User: The target is a bacterial polymer-forming cytoskeletal protein.
Target sequence: MSDVIVIDGDMTTFKPSFGAATVVVRPGRITASGKARVLGKLACVVGDETSVSVAGCMYSAGPYSIPGTGTLSIASLAANQQAGTCQTGSKKLLLKGGSFTARFTVSVPAMQPPPGPGSPIPDPTPTYSGSGSFVATDATVKAG
Starting nanobody, numbered sequentially along the chain: EVQLVESGGGLVQAGGSLRLSCVASGITFSYYSSAWYRQPPGNERDWVATILSGITNYADSVKGRFTVSRDNAKNTLYLQMNSLEPEDTATYYCWDMINFIWGQGTLVTVSS

In silico complex, binder last:
């Protein structure tokens, strides 16, 4: 009934598939916003996922084969990543859980090469959705 | 001189297989995005597959049937096409980011 708590400095991983986009992913890192500790470890709370940001990742998307760049972030947590009964202050503890929804935000659009003379066509899509997970560094720290 | 040369096209029955090759001279494929496109008769050029830093992606119409790969020793991009259907009939082109050029293409005809 319990799951591993996400603590300050834990890593995130991202799957490279973001719908039509393929992203050359790198791991992220989460920072705890508060001072609460569970068994001596600085615990992350719901909301701390907004600290995860991985800039400068290359991507391509369908016909846009000329790579662009963008930023990986967490769009939303799964329900099993939020403690049901364990809180610190008014905020729920953040759990490892399963997969969160990831967001890839385009900075420099990927481009479609033209079939003849002309300019490359930029990818008009500003964001792509994907998934990722937390990598807990201390599996002994758990909550419900 | 930088060139992209496609080969391996031909006439094949539905359900058959072909392996297309694209040989690059004057450059290597290993650091850049490379892709296959196809142009059905009377239609615009469509995206087929991309390999970006070893990560492959495919058009929905070819997923599970086509595989893009690269052989760095031979400086060659491949497209393995299995379970071919008549709607796969097209001239197939490779494209490479660094050259911003297209080859002449190789014709694939899939008969029913």
């Amino acid at each position: 009934m319990s799951d591993v708590i996400v603590i300050d400095g834990d890593m995130t991983t991202f799957k490279p598939s973001f719908g039509a986009a393929t992203v050359v992913v790198r791991p992220g890192r989460i920072t705890a916003s508060g001072k609460a500790r569970v068994l001596g470890k600085l615990a992350c709370v719901v909301g701390d996922e907004t600290s995860v940001s991985v800039a400068g990742c290359m991507y391509s998307a369908g016909p846009y084969s000329i790579p662009g760049t963008g930023t990986l972030s967490i769009a939303s947590l799964a329900a099993n990543q939020q403690a049901g009964t364990c809180q610190t202050g008014s905020k729920k503890l953040l759990l490892k859980g399963g997969s969160f929804t990831a967001r890839f935000t385009v900075s420099v659009p990927a481009m479609q090469p033209p079939p003849g003379p002309g300019s490359p066509i930029p990818d008009p899509t500003p964001t792509y959705s994907g998934s990722g997970s937390f990598v807990a560094t201390d599996a002994t720290v758990k909550a419900g | 001189e930088v060139q992209l040369v496609e080969s391996g096209g031909g006439l094949v029955q539905a359900g058959g297989s072909l392996r297309l090759s694209c040989v690059a001279s004057g450059i290597t494929f290993s650091y850049y995005s490379s892709a296959w496109y196809r142009q059905p008769p009377g239609n615009e050029r469509d995206w087929v597959a991309t390999i970006l830093s070893g990560i492959t992606n495919y058009a929905d119409s070819v997923k599970g049937r086509f595989t893009v790969s690269r052989d760095n020793a031979k400086n060659t991009l491949y497209l393995q096409m299995n379970s071919l259907e008549p709607e796969d009939t097209a001239t197939y082109y490779c494209w490479d980011m660094i050259n911003f050029i297209w080859g002449q293409g190789t014709l694939v005809t899939v008969s029913s």

Reply: All structures and effects discussed here are predictions, and none comes from a binding measurement.

User: Does the mutant with A35M, T50N and F100P raise affinity, lower it or leave it alone?

Reply: It lowers predicted affinity sharply. In the starting nanobody, T50 hydrogen-bonds to target S65, A35 grazes that serine, and F100 rests against target I66. The mutant has no reliable pose. Methionine may crowd S65 and proline may distort CDR3, but the edits cannot be separated.

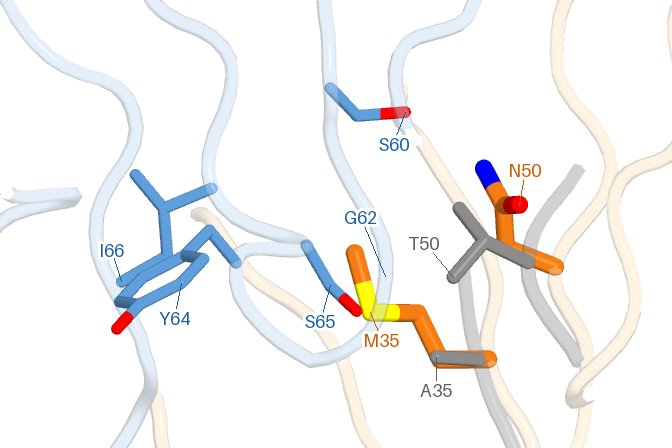
T50N and A35M overlaid on the starting pose near target Y64 and S65, with old side chains gray, new ones orange and target residues blue. These views use one predicted model apiece and draw its polar contacts as dashes; the description keeps to bonds found in a majority of the models.

User: Would I regret ordering N57Q with W95S?

Reply: Probably, as predicted binding is far worse. The binder's N57 hydrogen-bonds to the backbone of target A20, while W95 covers target S65, I66 and P113. No dependable pose emerges, but serine plausibly leaves a gap where the large ring sat.

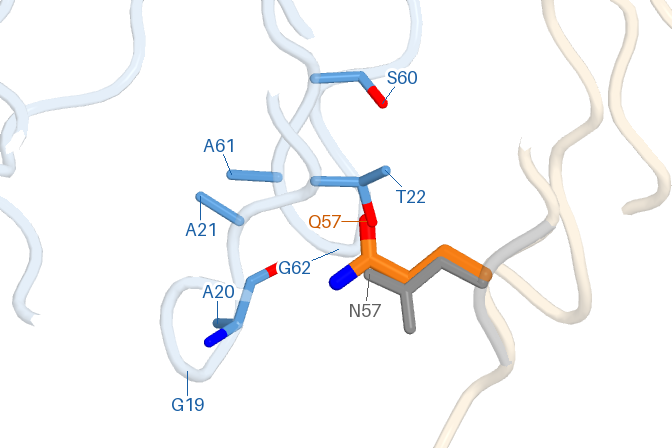
N57Q overlaid on the starting pose near target A20 and T22.

User: L52W with F100Y would impair recognition of the target. True?

Reply: True, and severely so in the prediction. The binder's L52 nestles among target V24, Y59, S60 and P67, where tryptophan may be too bulky. F100Y adds a hydroxyl to the ring beside target I66. Without a trustworthy pose, neither can be singled out.

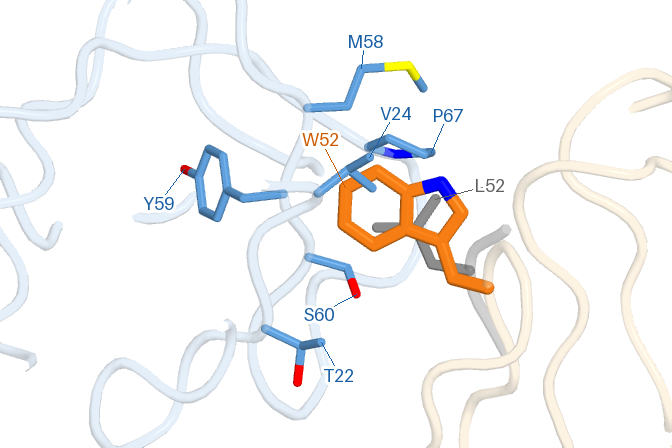
L52W among target V24, Y59, S60 and P67.

User: Would S33Y with W95L bind better or worse than the best design so far?

Reply: Much worse, by prediction, with no settled pose. The binder's small S33 hydrogen-bonds to the backbone of target S65 and touches P67. Tyrosine might not fit there, and leucine offers less surface than W95 to target I66 and P113.

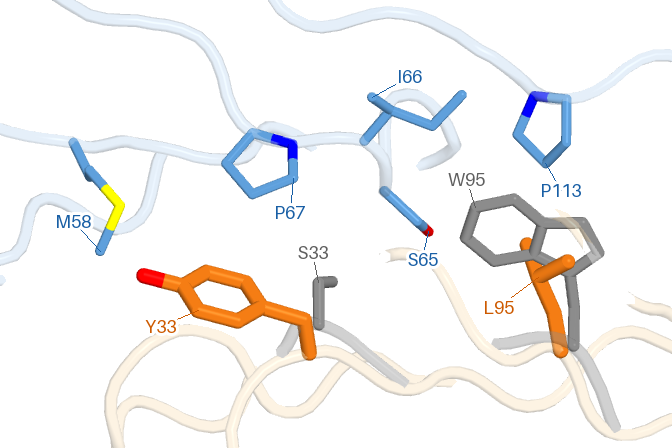
S33Y and W95L overlaid on the starting pose near target S65, I66 and P67.

User: How would you categorise S53T with N57L?

Reply: As strongly affinity-reducing in the model. The binder's S53 only brushes target V24 and M58, whereas N57 bonds to the target's A20 backbone. A leucine side chain cannot make that hydrogen bond, which may matter, though the mutant's placement is too uncertain to tell.

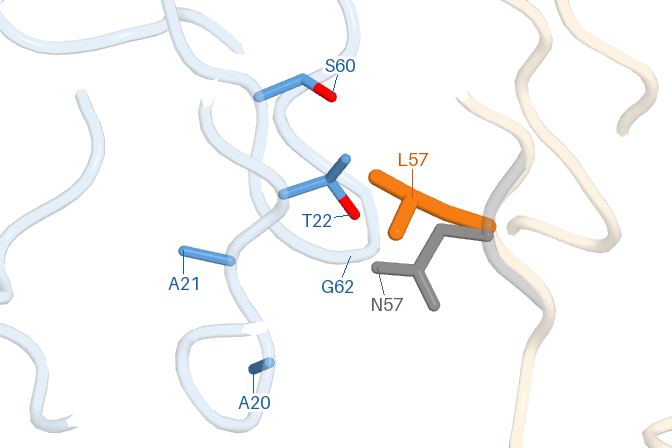
N57L overlaid on the starting pose beside target A20 and T22.

User: Would ordering A35M, L52I and I55L together be a mistake?

Reply: Probably, since binding is expected to fall steeply and no clear pose forms. The CDR2 edits only reshape hydrophobic side chains, at 52 by target V24 and P67 and at 55 by target T22. A35M adds bulk near target S65 and appears in an earlier losing mutant, making it a suspect.

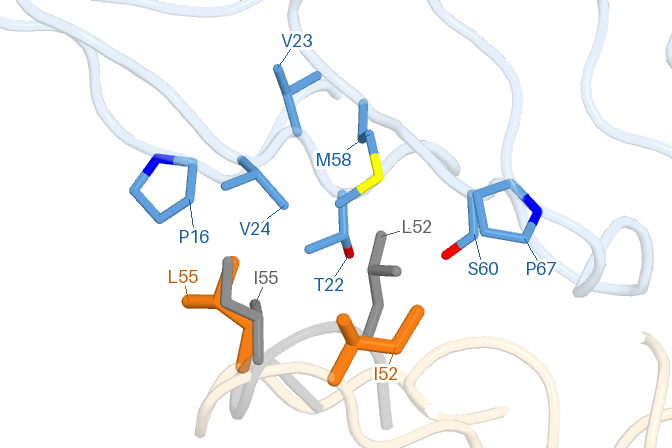
L52I and I55L overlaid on the starting pose near target T22, V24 and P67.

User: Is it true that S53R with N57Y would impair recognition?

Reply: Yes, predicted recognition suffers greatly. Arginine brings charge toward the target's nonpolar V24 and M58, and tyrosine replaces the amide bonded to the target's A20 backbone. There is no credible pose, and although each N57 replacement so far accompanies a loss, none comes alone.

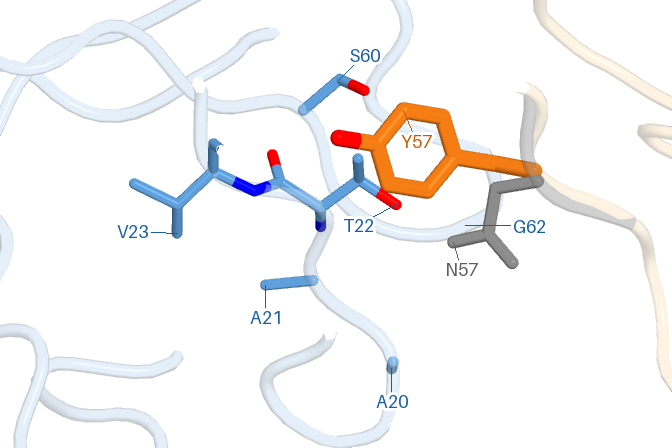
N57Y overlaid on the starting pose near target A20, A21 and T22.

User: Is S33M with L52N better or worse than the best design so far?

Reply: Far worse, as computed, so the starting design stays. Methionine lacks the hydroxyl that S33 offers the target's S65 backbone, and asparagine puts a polar group where L52 meets target V24 and P67. Either could hurt, and the unresolved pose cannot distinguish them.

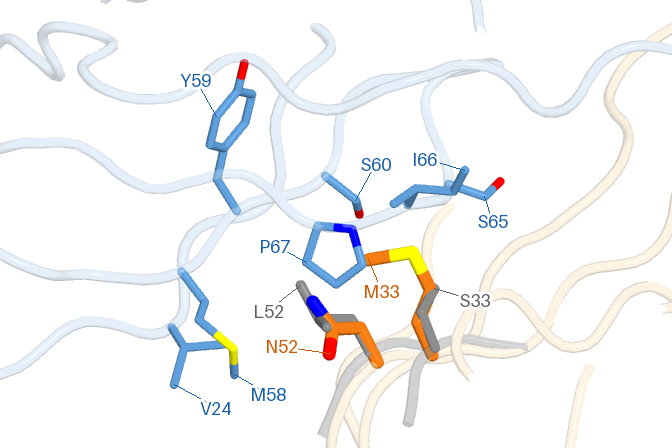
L52N and S33M overlaid on the starting pose near target V24, S65 and P67.

User: Which category fits Y32F, S53F and I55L together?

Reply: Affinity-enhancing, by prediction, and all three edits carry forward. The binder's Y32 has no consistent contact, but F32 lies against target M58. F53 presses on target V24 and M58, which serine only skims. L55 keeps the contact I55 makes with target T22 and adds P16 and V24. Together they appear to cover a largely hydrophobic patch more fully, though individual shares are unknown.

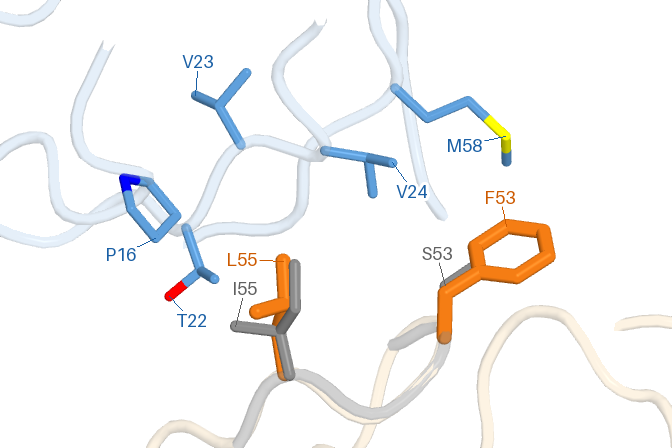
I55L and S53F beside target P16, T22, V24 and M58.

User: Would I regret adding T50Y, T56R and F100S to that design?

Reply: Probably, because modelled binding is much weaker, with no convincing pose. Tyrosine may crowd the spot where the binder's T50 bonds to target S65, and serine removes the F100 ring from target I66. T56 has only a glancing contact with target T22, so arginine's effect is hard to judge.

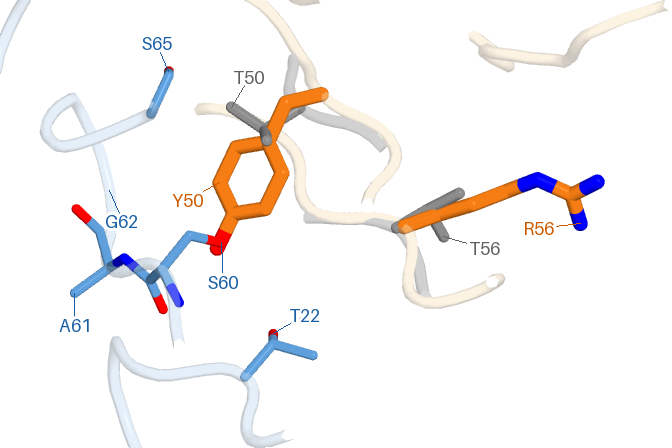
T50Y and T56R overlaid on the preceding best design's pose near target T22 and S65.

User: L52I with M97A would impair recognition. True?

Reply: Not true: predicted recognition improves, and both edits are kept. The binder's I52 retains target V24, Y59 and P67 but lets go of S60, while A97 touches target I66 instead of methionine's partner, P67. The binder's T50 and W95 both lose their hold on target S65, so contacts do not readily explain the gain. With L52I and I55L now both accommodated, suspicion of A35M grows.

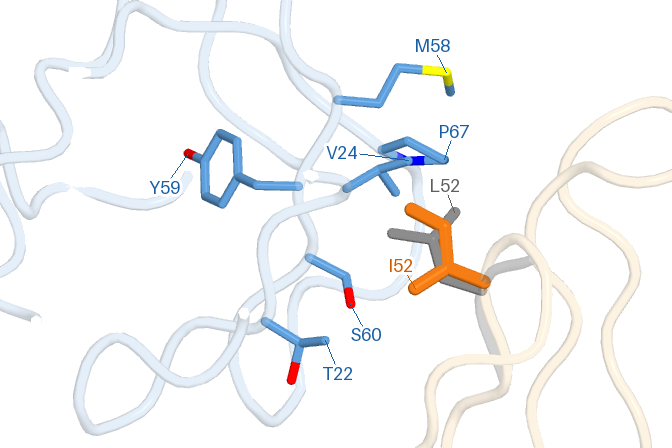
L52I among target V24, Y59, S60 and P67.

User: Would I52Y with F53W bind better or worse than the best design so far?

Reply: Much worse, the prediction says. The binder's Y52 gains hydrogen bonds to the backbone of target T22 and S60 and still touches V24 and Y59, but loses P67. W53 meets target V24 and M58 just as F53 does, while the binder's L55 slips off target P16. The larger rings may disturb the fit of CDR2 more than the new bonds can repay.

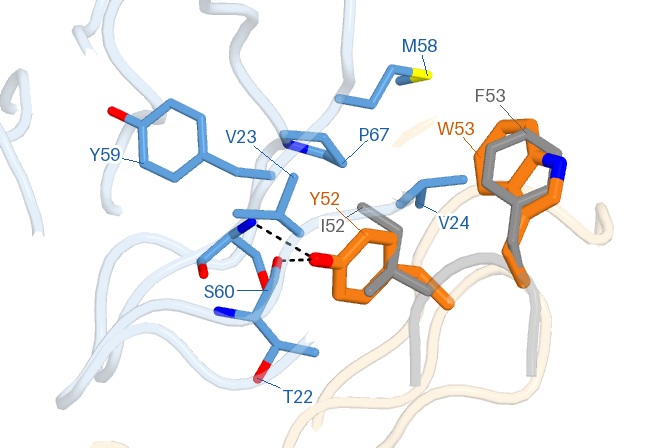
I52Y and F53W near target T22, V24, M58 and S60.

User: How would you classify W95H with A97R?

Reply: As heavily affinity-reducing in the prediction, with no well-defined pose. The binder's W95 contacts target I66 and P113, and A97 also meets I66. A smaller, more polar ring and a long charged side chain probably suit this nonpolar surface poorly.

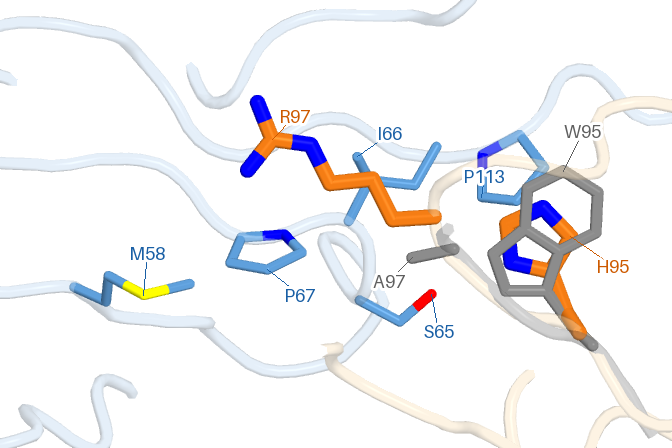
W95H and A97R near target I66, P67 and P113.

User: Is Y31D with S34N something I'd regret ordering?

Reply: No, it improves predicted binding and becomes the best design so far. Neither CDR1 position touches the target consistently, before or after, and the binder's I52 loses target Y59. The contacts do not account for this result, though an effect on loop shape is possible.

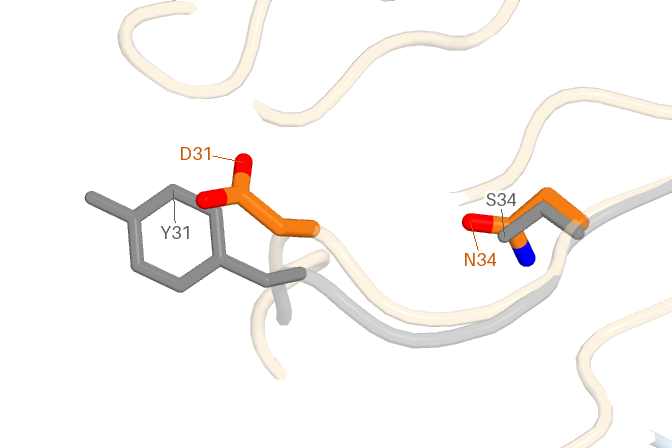
Y31D and S34N, with no target residue near enough to be drawn.

User: F32S, S33P and L55H together would impair recognition. Is that so?

Reply: Yes, modelled recognition is badly impaired. The binder's F32 now rests on target M58 and P67, and serine loses both. P33 keeps target P67 but not the bond to the S65 backbone, and H55 keeps target P16 and T22 but not V24. The binder's I52 trades target P67 for T22, and W95 gains a hydrogen bond to target S65, apparently too little to offset the losses.

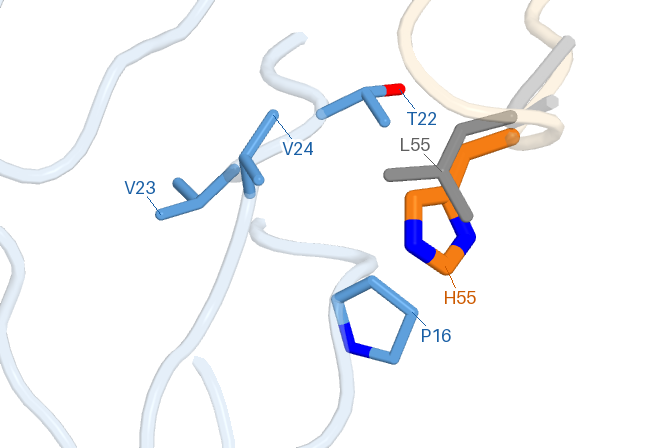
L55H beside target P16, T22 and V24.

User: Does L55R with T56N bind better or worse than the best design so far?

Reply: Far worse, according to the model. The binder's R55 reaches target P16 and T22 but, like histidine, misses V24. N56 loses threonine's faint contact with target T22. The recurring loss of V24 suggests that position 55 suits a nonpolar side chain, although neither replacement is tested alone.

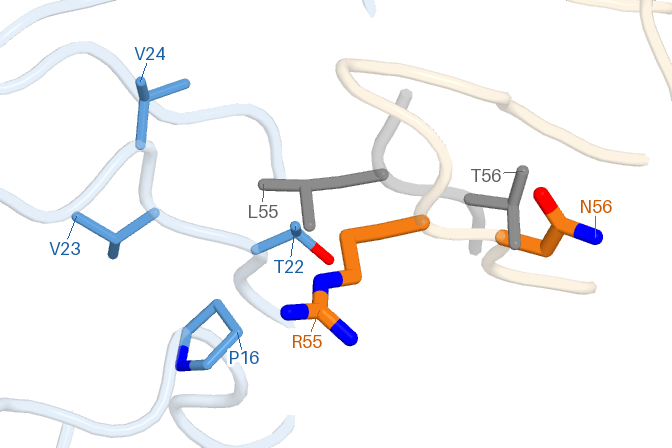
L55R and T56N near target P16, T22 and V24.

User: Which design is best overall, and what does this target want from a binder?

Reply: The best carries Y31D, Y32F, S34N, L52I, S53F, I55L and M97A. It is predicted to bind far better than the start, with a confidently modelled interface.
Final sequence: EVQLVESGGGLVQAGGSLRLSCVASGITFSDFSNAWYRQPPGNERDWVATIIFGLTNYADSVKGRFTVSRDNAKNTLYLQMNSLEPEDTATYYCWDAINFIWGQGTLVTVSS

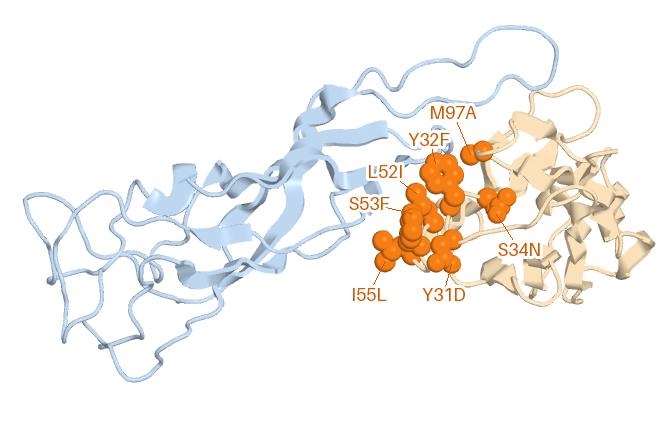
The final complex, with the target pale blue, the binder pale orange and side chains that differ from the start as orange spheres.

The predictions favor hydrophobic coverage of target P16, V24, M58 and P67, using phenylalanine at binder positions 32 and 53, isoleucine at 52 and leucine at 55. They also favor aromatic rings along target I66 and the nearby prolines: W95 on I66 and P113, F100 on I66, P114 and P120, and a small A97 alongside.

Compact polar groups supply hydrogen bonds, from binder S33 to the target's S65 backbone and from N57 to the target's A20 backbone and T22. In the framework, the unedited Y37, R45, W47 and W102 hold target G62, P63, S65 and P113 to P115. Binder D31 and N34 are favored as a pair, without direct contact.

The predictions argue against aromatic or polar residues at binder position 52, histidine or arginine at 55, methionine at 35, and replacing S33, T50, N57, W95 or F100. Every mutant combines edits, so these cautions about single positions remain inferences.